The target is a carrier domain-containing protein, possibly a single domain of it.

Target sequence: MPENAELRKVADFLATQPAAAEVTYDDLTRAKTREELGISSLNMILILVNYLKEHTGGTVALKPEWVSRLNDVEGILSVFREIDRESRTAASA

Starting binder sequence: SLSPEEVIRKLDREFERALRSIDDIEAFIRGVEQIIRLAEEFLREEERRGRNSRRRRRFVEYLSRILDALTQFLGVFEEELEREEERERRR

Co-folded model of the target and the binder:
């Protein structure tokens, strides 16, 4: 079966982050919470800020409402997906 | 004095404490500002040590990255506070 491409993208990014380098694609498929991934709230903010810089070139600003969504894996994925969507919109403007 | 691991855990706990006030943006901003000052103090202490092991150099890099990220994060919430104050001024 082919891997989920969006999940693979997130896993590949996390592998570049010192605070999440041990998190694998398989971990993302199995874990329910951020805590199960071993990522602290503070480190999750660091990772999110880095993602915004590296994947959007700074064209997408962090939104305060994202912070409460970072406590579980589905929330994290939804935030990354929203960032990707907004990045495509900003690039076409 | 605290080890790098103990400092990281302390910063994590302080951030979790600040998150409990996220619905009170002014209180949250003050909490994050406190964490920034604390991390700056730890960074200054580490820089005073002079020669550092690889473990300690990675710790300094971590503190620098956290400070940069928290500063950007703080700016987002400061803008949110300004939007709330603007809405209140309109009656």

All structures and effects on binding described here are computed, and none has been measured.

The first variant combines Phe15Asn, Glu16Arg and Phe77Met, and it ranks far worse than the starting design. In the binder's first helix, Phe15 lies against target Ser41, Leu42 and Ile45, while Glu16 hydrogen-bonds to Ser41. Asn15 makes its own bond to Ser41 but loses Ile45, and Arg16 only grazes the serine. In the third helix, Met77 keeps target Pro64 but gives up Val67. Lost hydrophobic coverage is a plausible cause, though no single substitution can be blamed.

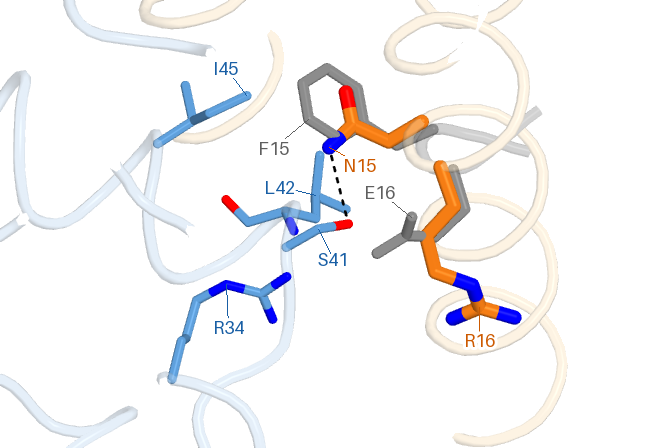
Phe15Asn and Glu16Arg near target Ser41, Leu42 and Ile45, with old side chains in gray, new ones in orange and target residues in blue. The close-ups each come from a single predicted structure, whose polar contacts are dashed; a bond that most other predictions lack is treated as absent in the text.

Ile22Val, Leu70Phe and Glu80Thr together come out behind in the prediction. The shorter Val22, in a binder loop, loses target Val67, while Phe70 adds Ile45 to its Leu42 contact and position 80 stays at the fringe of Pro64. Elsewhere, binder Asp12 switches its hydrogen bond from target Ser40 to Ser41, and binder Ala69 loses Leu46, suggesting a shift in how the helices sit.

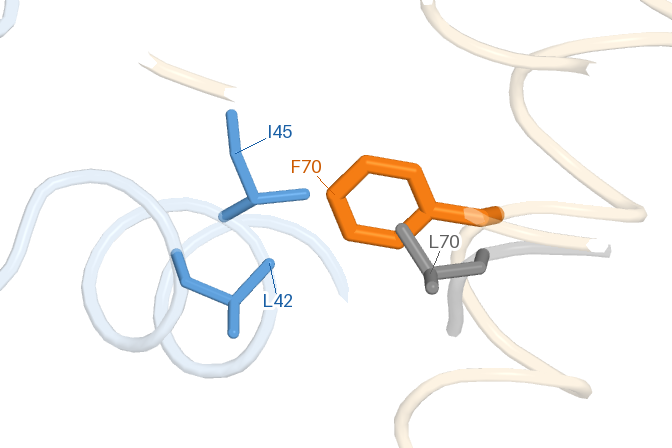
Leu70Phe beside target Leu42 and Ile45.

Glu80Ala alone leaves the ranking essentially unchanged and is not kept. Both side chains merely brush target Pro64, so the charge at this point of the third helix appears to contribute little.

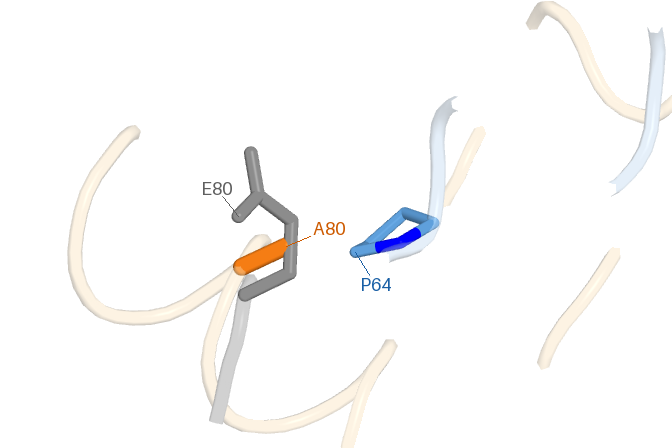
Glu80Ala near target Pro64.

Pairing Leu11Met with Phe77Ile is predicted to destabilize the complex greatly. Met11 makes fuller contact with target Leu42 than the leucine does. Ile77 retains target Pro64 but loses Val67, which binder Leu19 now meets. As with Met77, the loss suggests that the aromatic ring spans this nonpolar patch better than an aliphatic chain, although Met11 may share the cost.

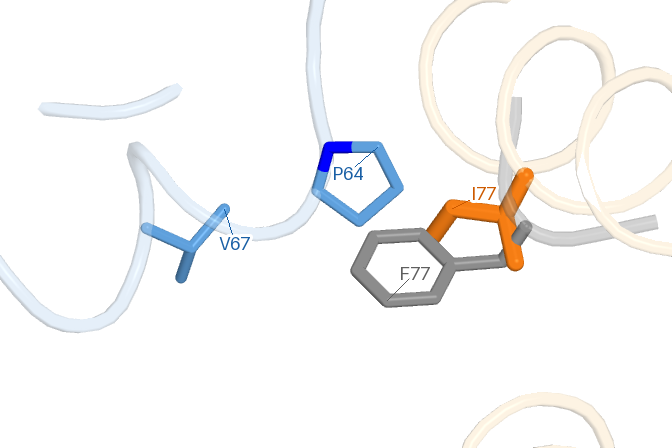
Phe77Ile with target Pro64 and Val67.

Asp12Glu ranks better, and this variant becomes the incumbent. Aspartate in the first helix offers a hydrogen bond to Ser40, in a target loop. Glutamate preserves that bond and also rests against Ser40 and Leu42. Its extra methylene probably supplies some nonpolar contact while keeping the carboxylate within reach of the serine.

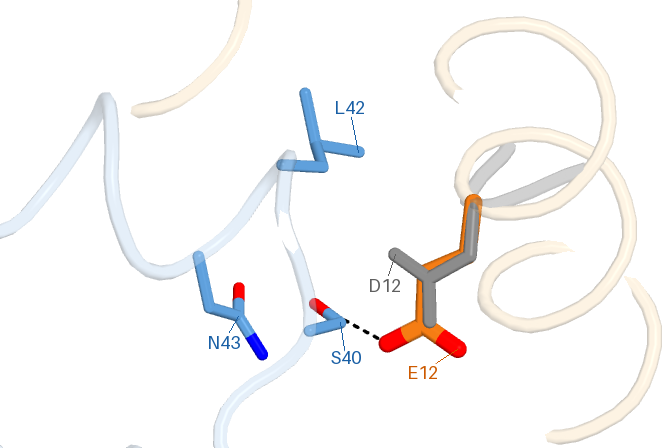
Asp12Glu among target Ser40, Leu42 and Asn43.

For Ile22Met with Tyr62Phe, the predicted effect is strongly negative. Met22 still contacts target Val67, as isoleucine does. The clearer change is in the third helix, where removing the hydroxyl of Tyr62 eliminates a hydrogen bond to target Asn43 and leaves the ring only skimming Leu42 and Asn43. That bond may matter, but the methionine's effect cannot be separated out.

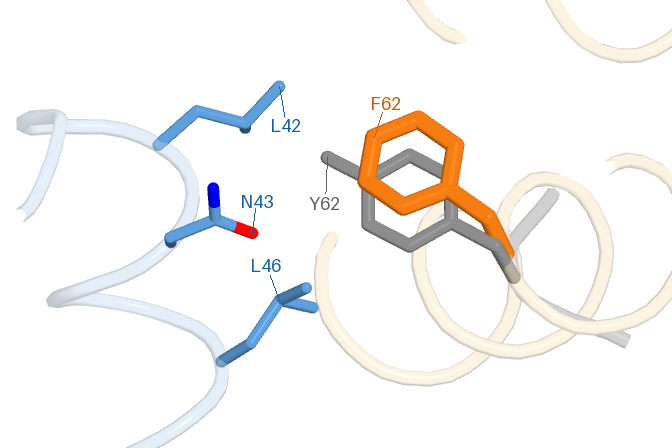
Tyr62Phe near target Leu42, Asn43 and Leu46.

Ile66Ala and Ala69Ser together come out ahead in the prediction, and both join Glu12 in the incumbent. Ala66 keeps target Leu46 but no longer reaches Leu42, and Ser69 meets Leu46 and Val49 just as alanine does. These contacts do not explain the gain. Less bulk at position 66 might let the third helix settle more comfortably, but neither substitution is tested alone.

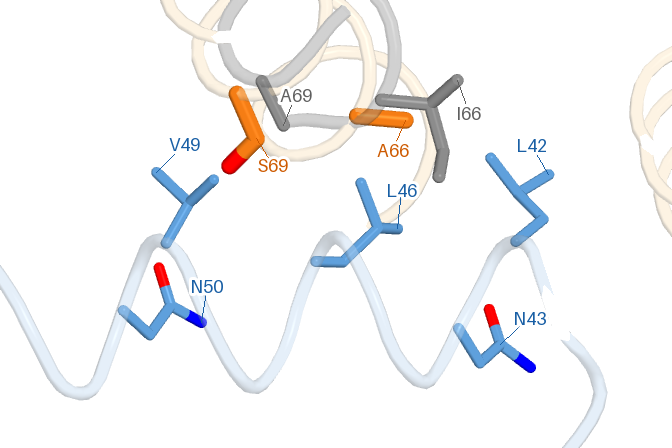
Ile66Ala and Ala69Ser with target Leu42, Leu46 and Val49.

Arg44Glu makes no appreciable difference to the prediction and is left behind. This second-helix position has no lasting contact with the target in either form, which probably explains why even a charge reversal is tolerated.

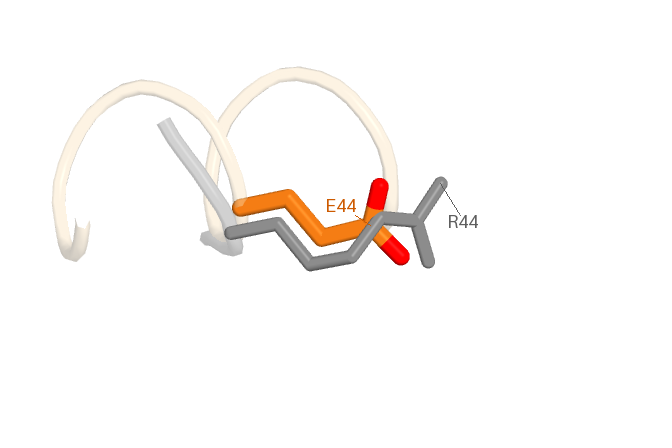
Arg44Glu, with no target residue close enough to be drawn.

Glu12Ile is expected to hurt. In the incumbent, Glu12 now hydrogen-bonds to target Asn43 as well as Ser40, while lying against Ser40 and Leu42. Isoleucine preserves the packing, but its side chain cannot form those bonds. Because this substitution stands alone, it is good evidence that the polar tip contributes something that nonpolar contact does not replace.

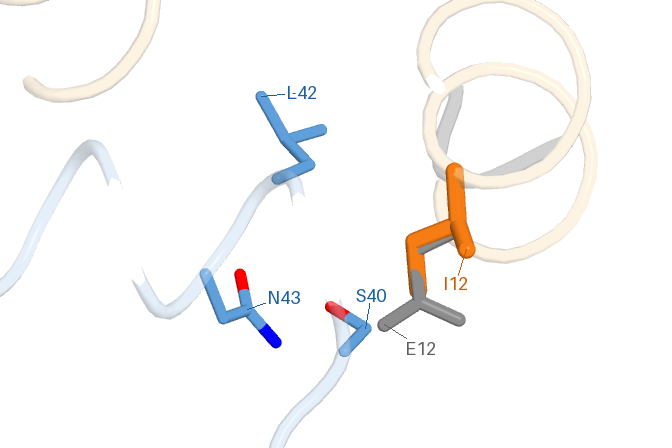
Glu12Ile beside target Ser40, Leu42 and Asn43.

The variant carrying Leu11Ile, Glu12Thr and Glu16His ranks far worse. It cannot be placed reliably on the target, so its new contacts are unknown. Binder Leu11 is marginal in the incumbent, whereas the glutamates supply hydrogen bonds to target Ser40, Ser41 and Asn43. Disturbing that polar cluster is a reasonable explanation.

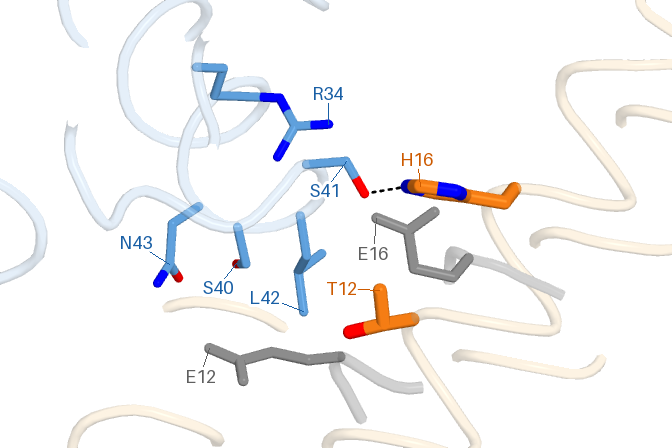
Glu12Thr and Glu16His near target Ser40, Ser41 and Asn43.

Phe73Ser on its own has a large negative predicted effect. The phenylalanine projects from the third helix into a hydrophobic patch formed by target Ile45, Leu62 and Val67. With serine, no dependable bound arrangement emerges. A small polar side chain presumably leaves too much of that patch uncovered.

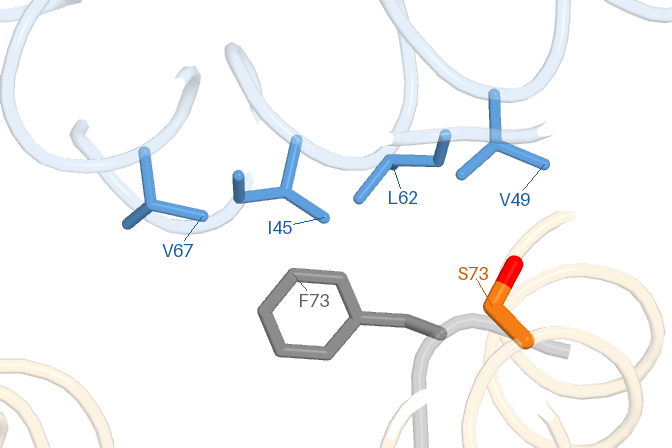
Phe73Ser laid onto the earlier design's pose, with target Ile45, Val49, Leu62 and Val67.

With Glu16Met and Phe77Leu, the design falls far behind in the prediction. The substitutions remove the carboxylate that bonds to target Ser41 and the ring that covers Pro64 and Val67. The variant's position is too uncertain to show what replaces them, and either loss could be responsible.

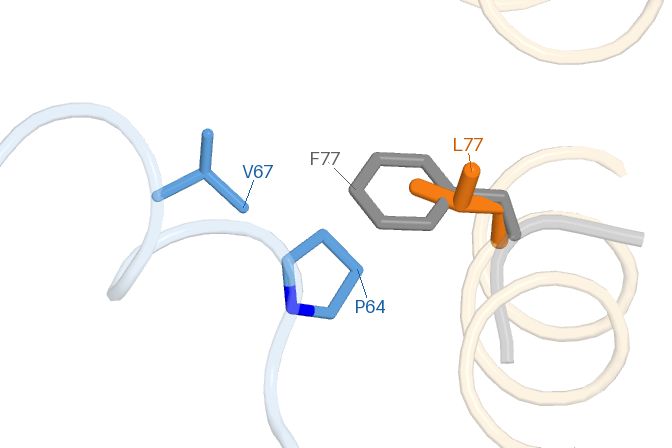
Phe77Leu near target Pro64 and Val67.

Tyr62Glu combined with Leu70Ile is predicted to destabilize the complex severely. In the incumbent, Tyr62 bonds to target Asn43 and also leans on Leu46, while Leu70 meets Leu42. The new contacts cannot be read with confidence. Glutamate would put a charge beside a target leucine, and isoleucine's branching near the backbone could alter the fit of the helix, but both explanations are conjecture.

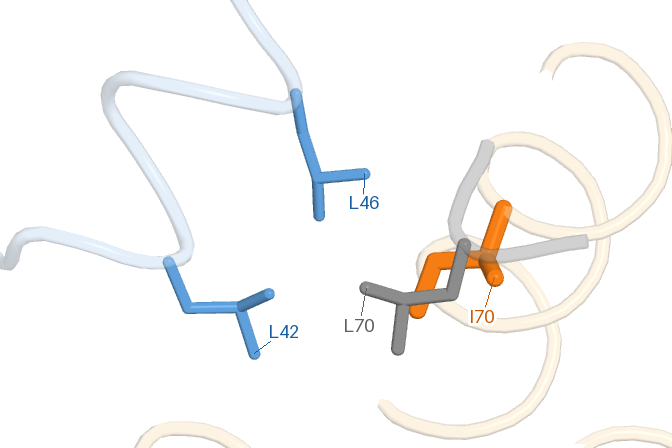
Leu70Ile with target Leu42 and Leu46.

The single substitution Leu19His ranks far worse. Leu19, in the first helix, has only glancing contact with target Ser41 and Val67, and histidine actually sits more firmly against Val67, so lost contact does not account for the result. A polar ring may be costly to bury there, or it may disturb the packing of the binder's own helices.

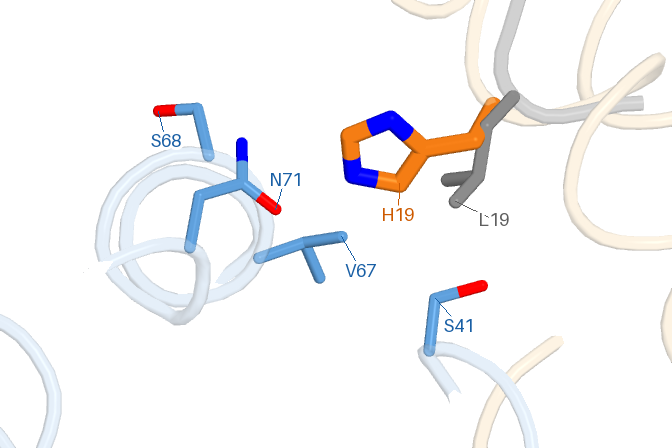
Leu19His among target Ser41, Val67, Ser68 and Asn71.

Leu70Trp, Gln72Glu and Phe77Tyr together are expected to hurt badly. In the incumbent, Leu70 contacts target Leu42, Gln72 lies at the edge of Val49 and Lys53, and Phe77 covers Pro64 and Val67. The variant has no well-defined placement. Tryptophan could crowd the interface and the tyrosine hydroxyl could suit a nonpolar patch poorly, but the individual effects are unresolved.

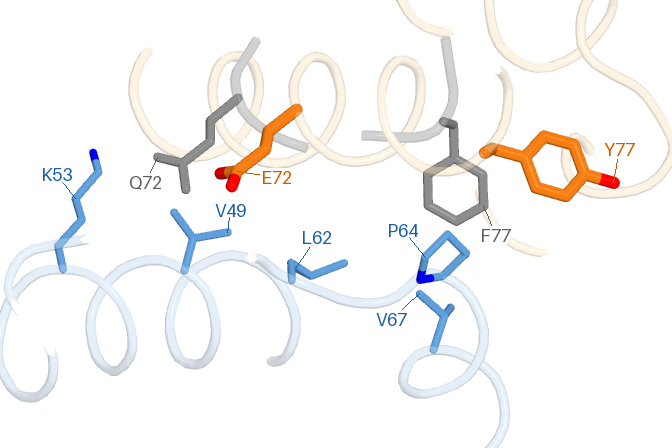
Gln72Glu and Phe77Tyr laid onto the earlier design's pose, with target Val49, Lys53, Pro64 and Val67.

Glu16Asp comes out about level with the incumbent, so Glu16 stays. The shorter acid still hydrogen-bonds to target Ser41. Keeping that bond seems more important than side-chain length, consistent with the poor showing of the variants containing arginine, histidine or methionine here, although each of those has other substitutions.

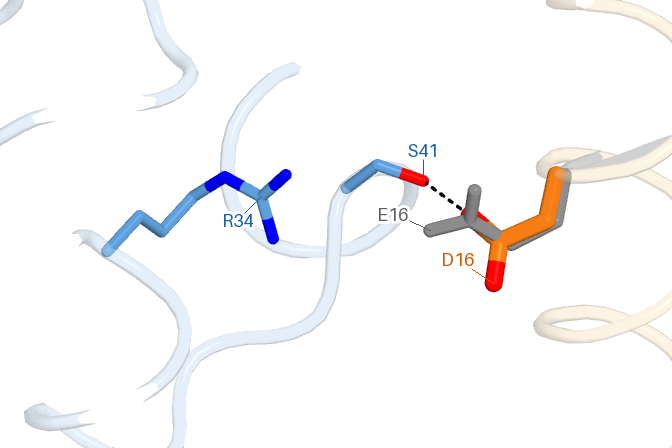
Glu16Asp near target Arg34 and Ser41.

Tyr62Trp, Gln72Ile and Phe73Leu are jointly predicted to stabilize the complex, and all are carried forward. Trp62 preserves the hydrogen bond to target Asn43 and the contact with Leu46 while adding Leu42, as suits a broad ring with its own hydrogen-bond donor. Ile72 trades glutamine's faint contacts with Val49 and Lys53 for packing against target Leu62. Leu73 also meets Leu62, but lacks phenylalanine's contacts with Ile45 and Val67. The added nonpolar contacts may outweigh that loss, though the credit belongs to the set.

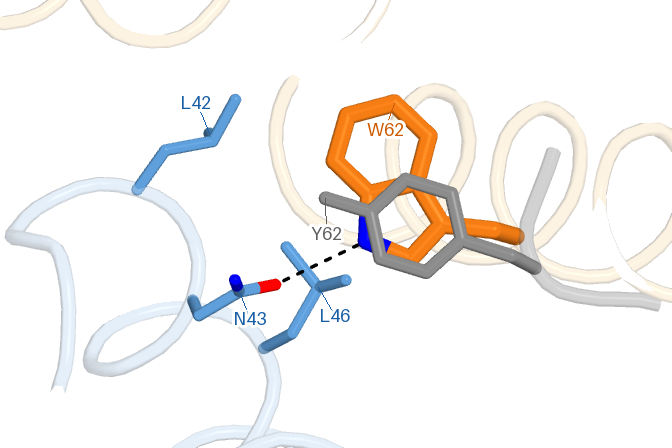
Tyr62Trp beside target Leu42, Asn43 and Leu46.

The best design overall carries Asp12Glu, Tyr62Trp, Ile66Ala, Ala69Ser, Gln72Ile and Phe73Leu. It ranks far better than the start, and its interface is predicted with confidence.

Final binder sequence: SLSPEEVIRKLEREFERALRSIDDIEAFIRGVEQIIRLAEEFLREEERRGRNSRRRRRFVEWLSRALDSLTILLGVFEEELEREEERERRR

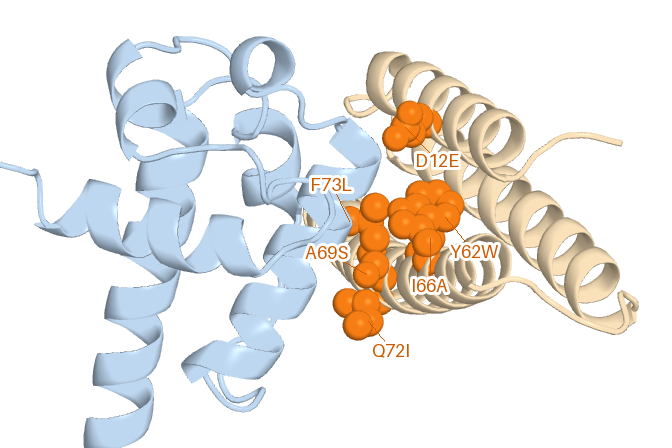
The whole final complex, with the target in pale blue, the binder in pale orange and side chains that differ from the start as orange spheres.

The predictions favor a binder that hydrogen-bonds to target Ser40, Ser41 and Asn43 while covering the neighboring hydrophobic surface. At binder position 12, glutamate does better than either aspartate or isoleucine, and at position 16 either acid serves. Position 62 appears to prefer an aromatic side chain that can also hydrogen-bond, as tryptophan and tyrosine do.

The modelled hydrophobic interface rests on binder Phe15 and Leu70 around target Leu42, and on binder Ile22, Ile72, Leu73, Val76 and Phe77 across target Leu62, Pro64 and Val67. The small pair Ala66 and Ser69 is favored opposite target Leu46 and Val49. Binder positions 44 and 80 tolerate the single substitutions tried. The final model also shows a salt bridge from binder Asp68 to target Lys53 and places binder Glu16 near the like charge of target Glu35, though no variant isolates either interaction.

The predictions argue most directly against serine at binder position 73, histidine at 19 and a purely nonpolar side chain at 12. Every variant that replaces Phe15, Ile22, Leu70 or Phe77 also falls behind, always alongside other substitutions, so on that weaker evidence they favor leaving these hydrophobic residues in place.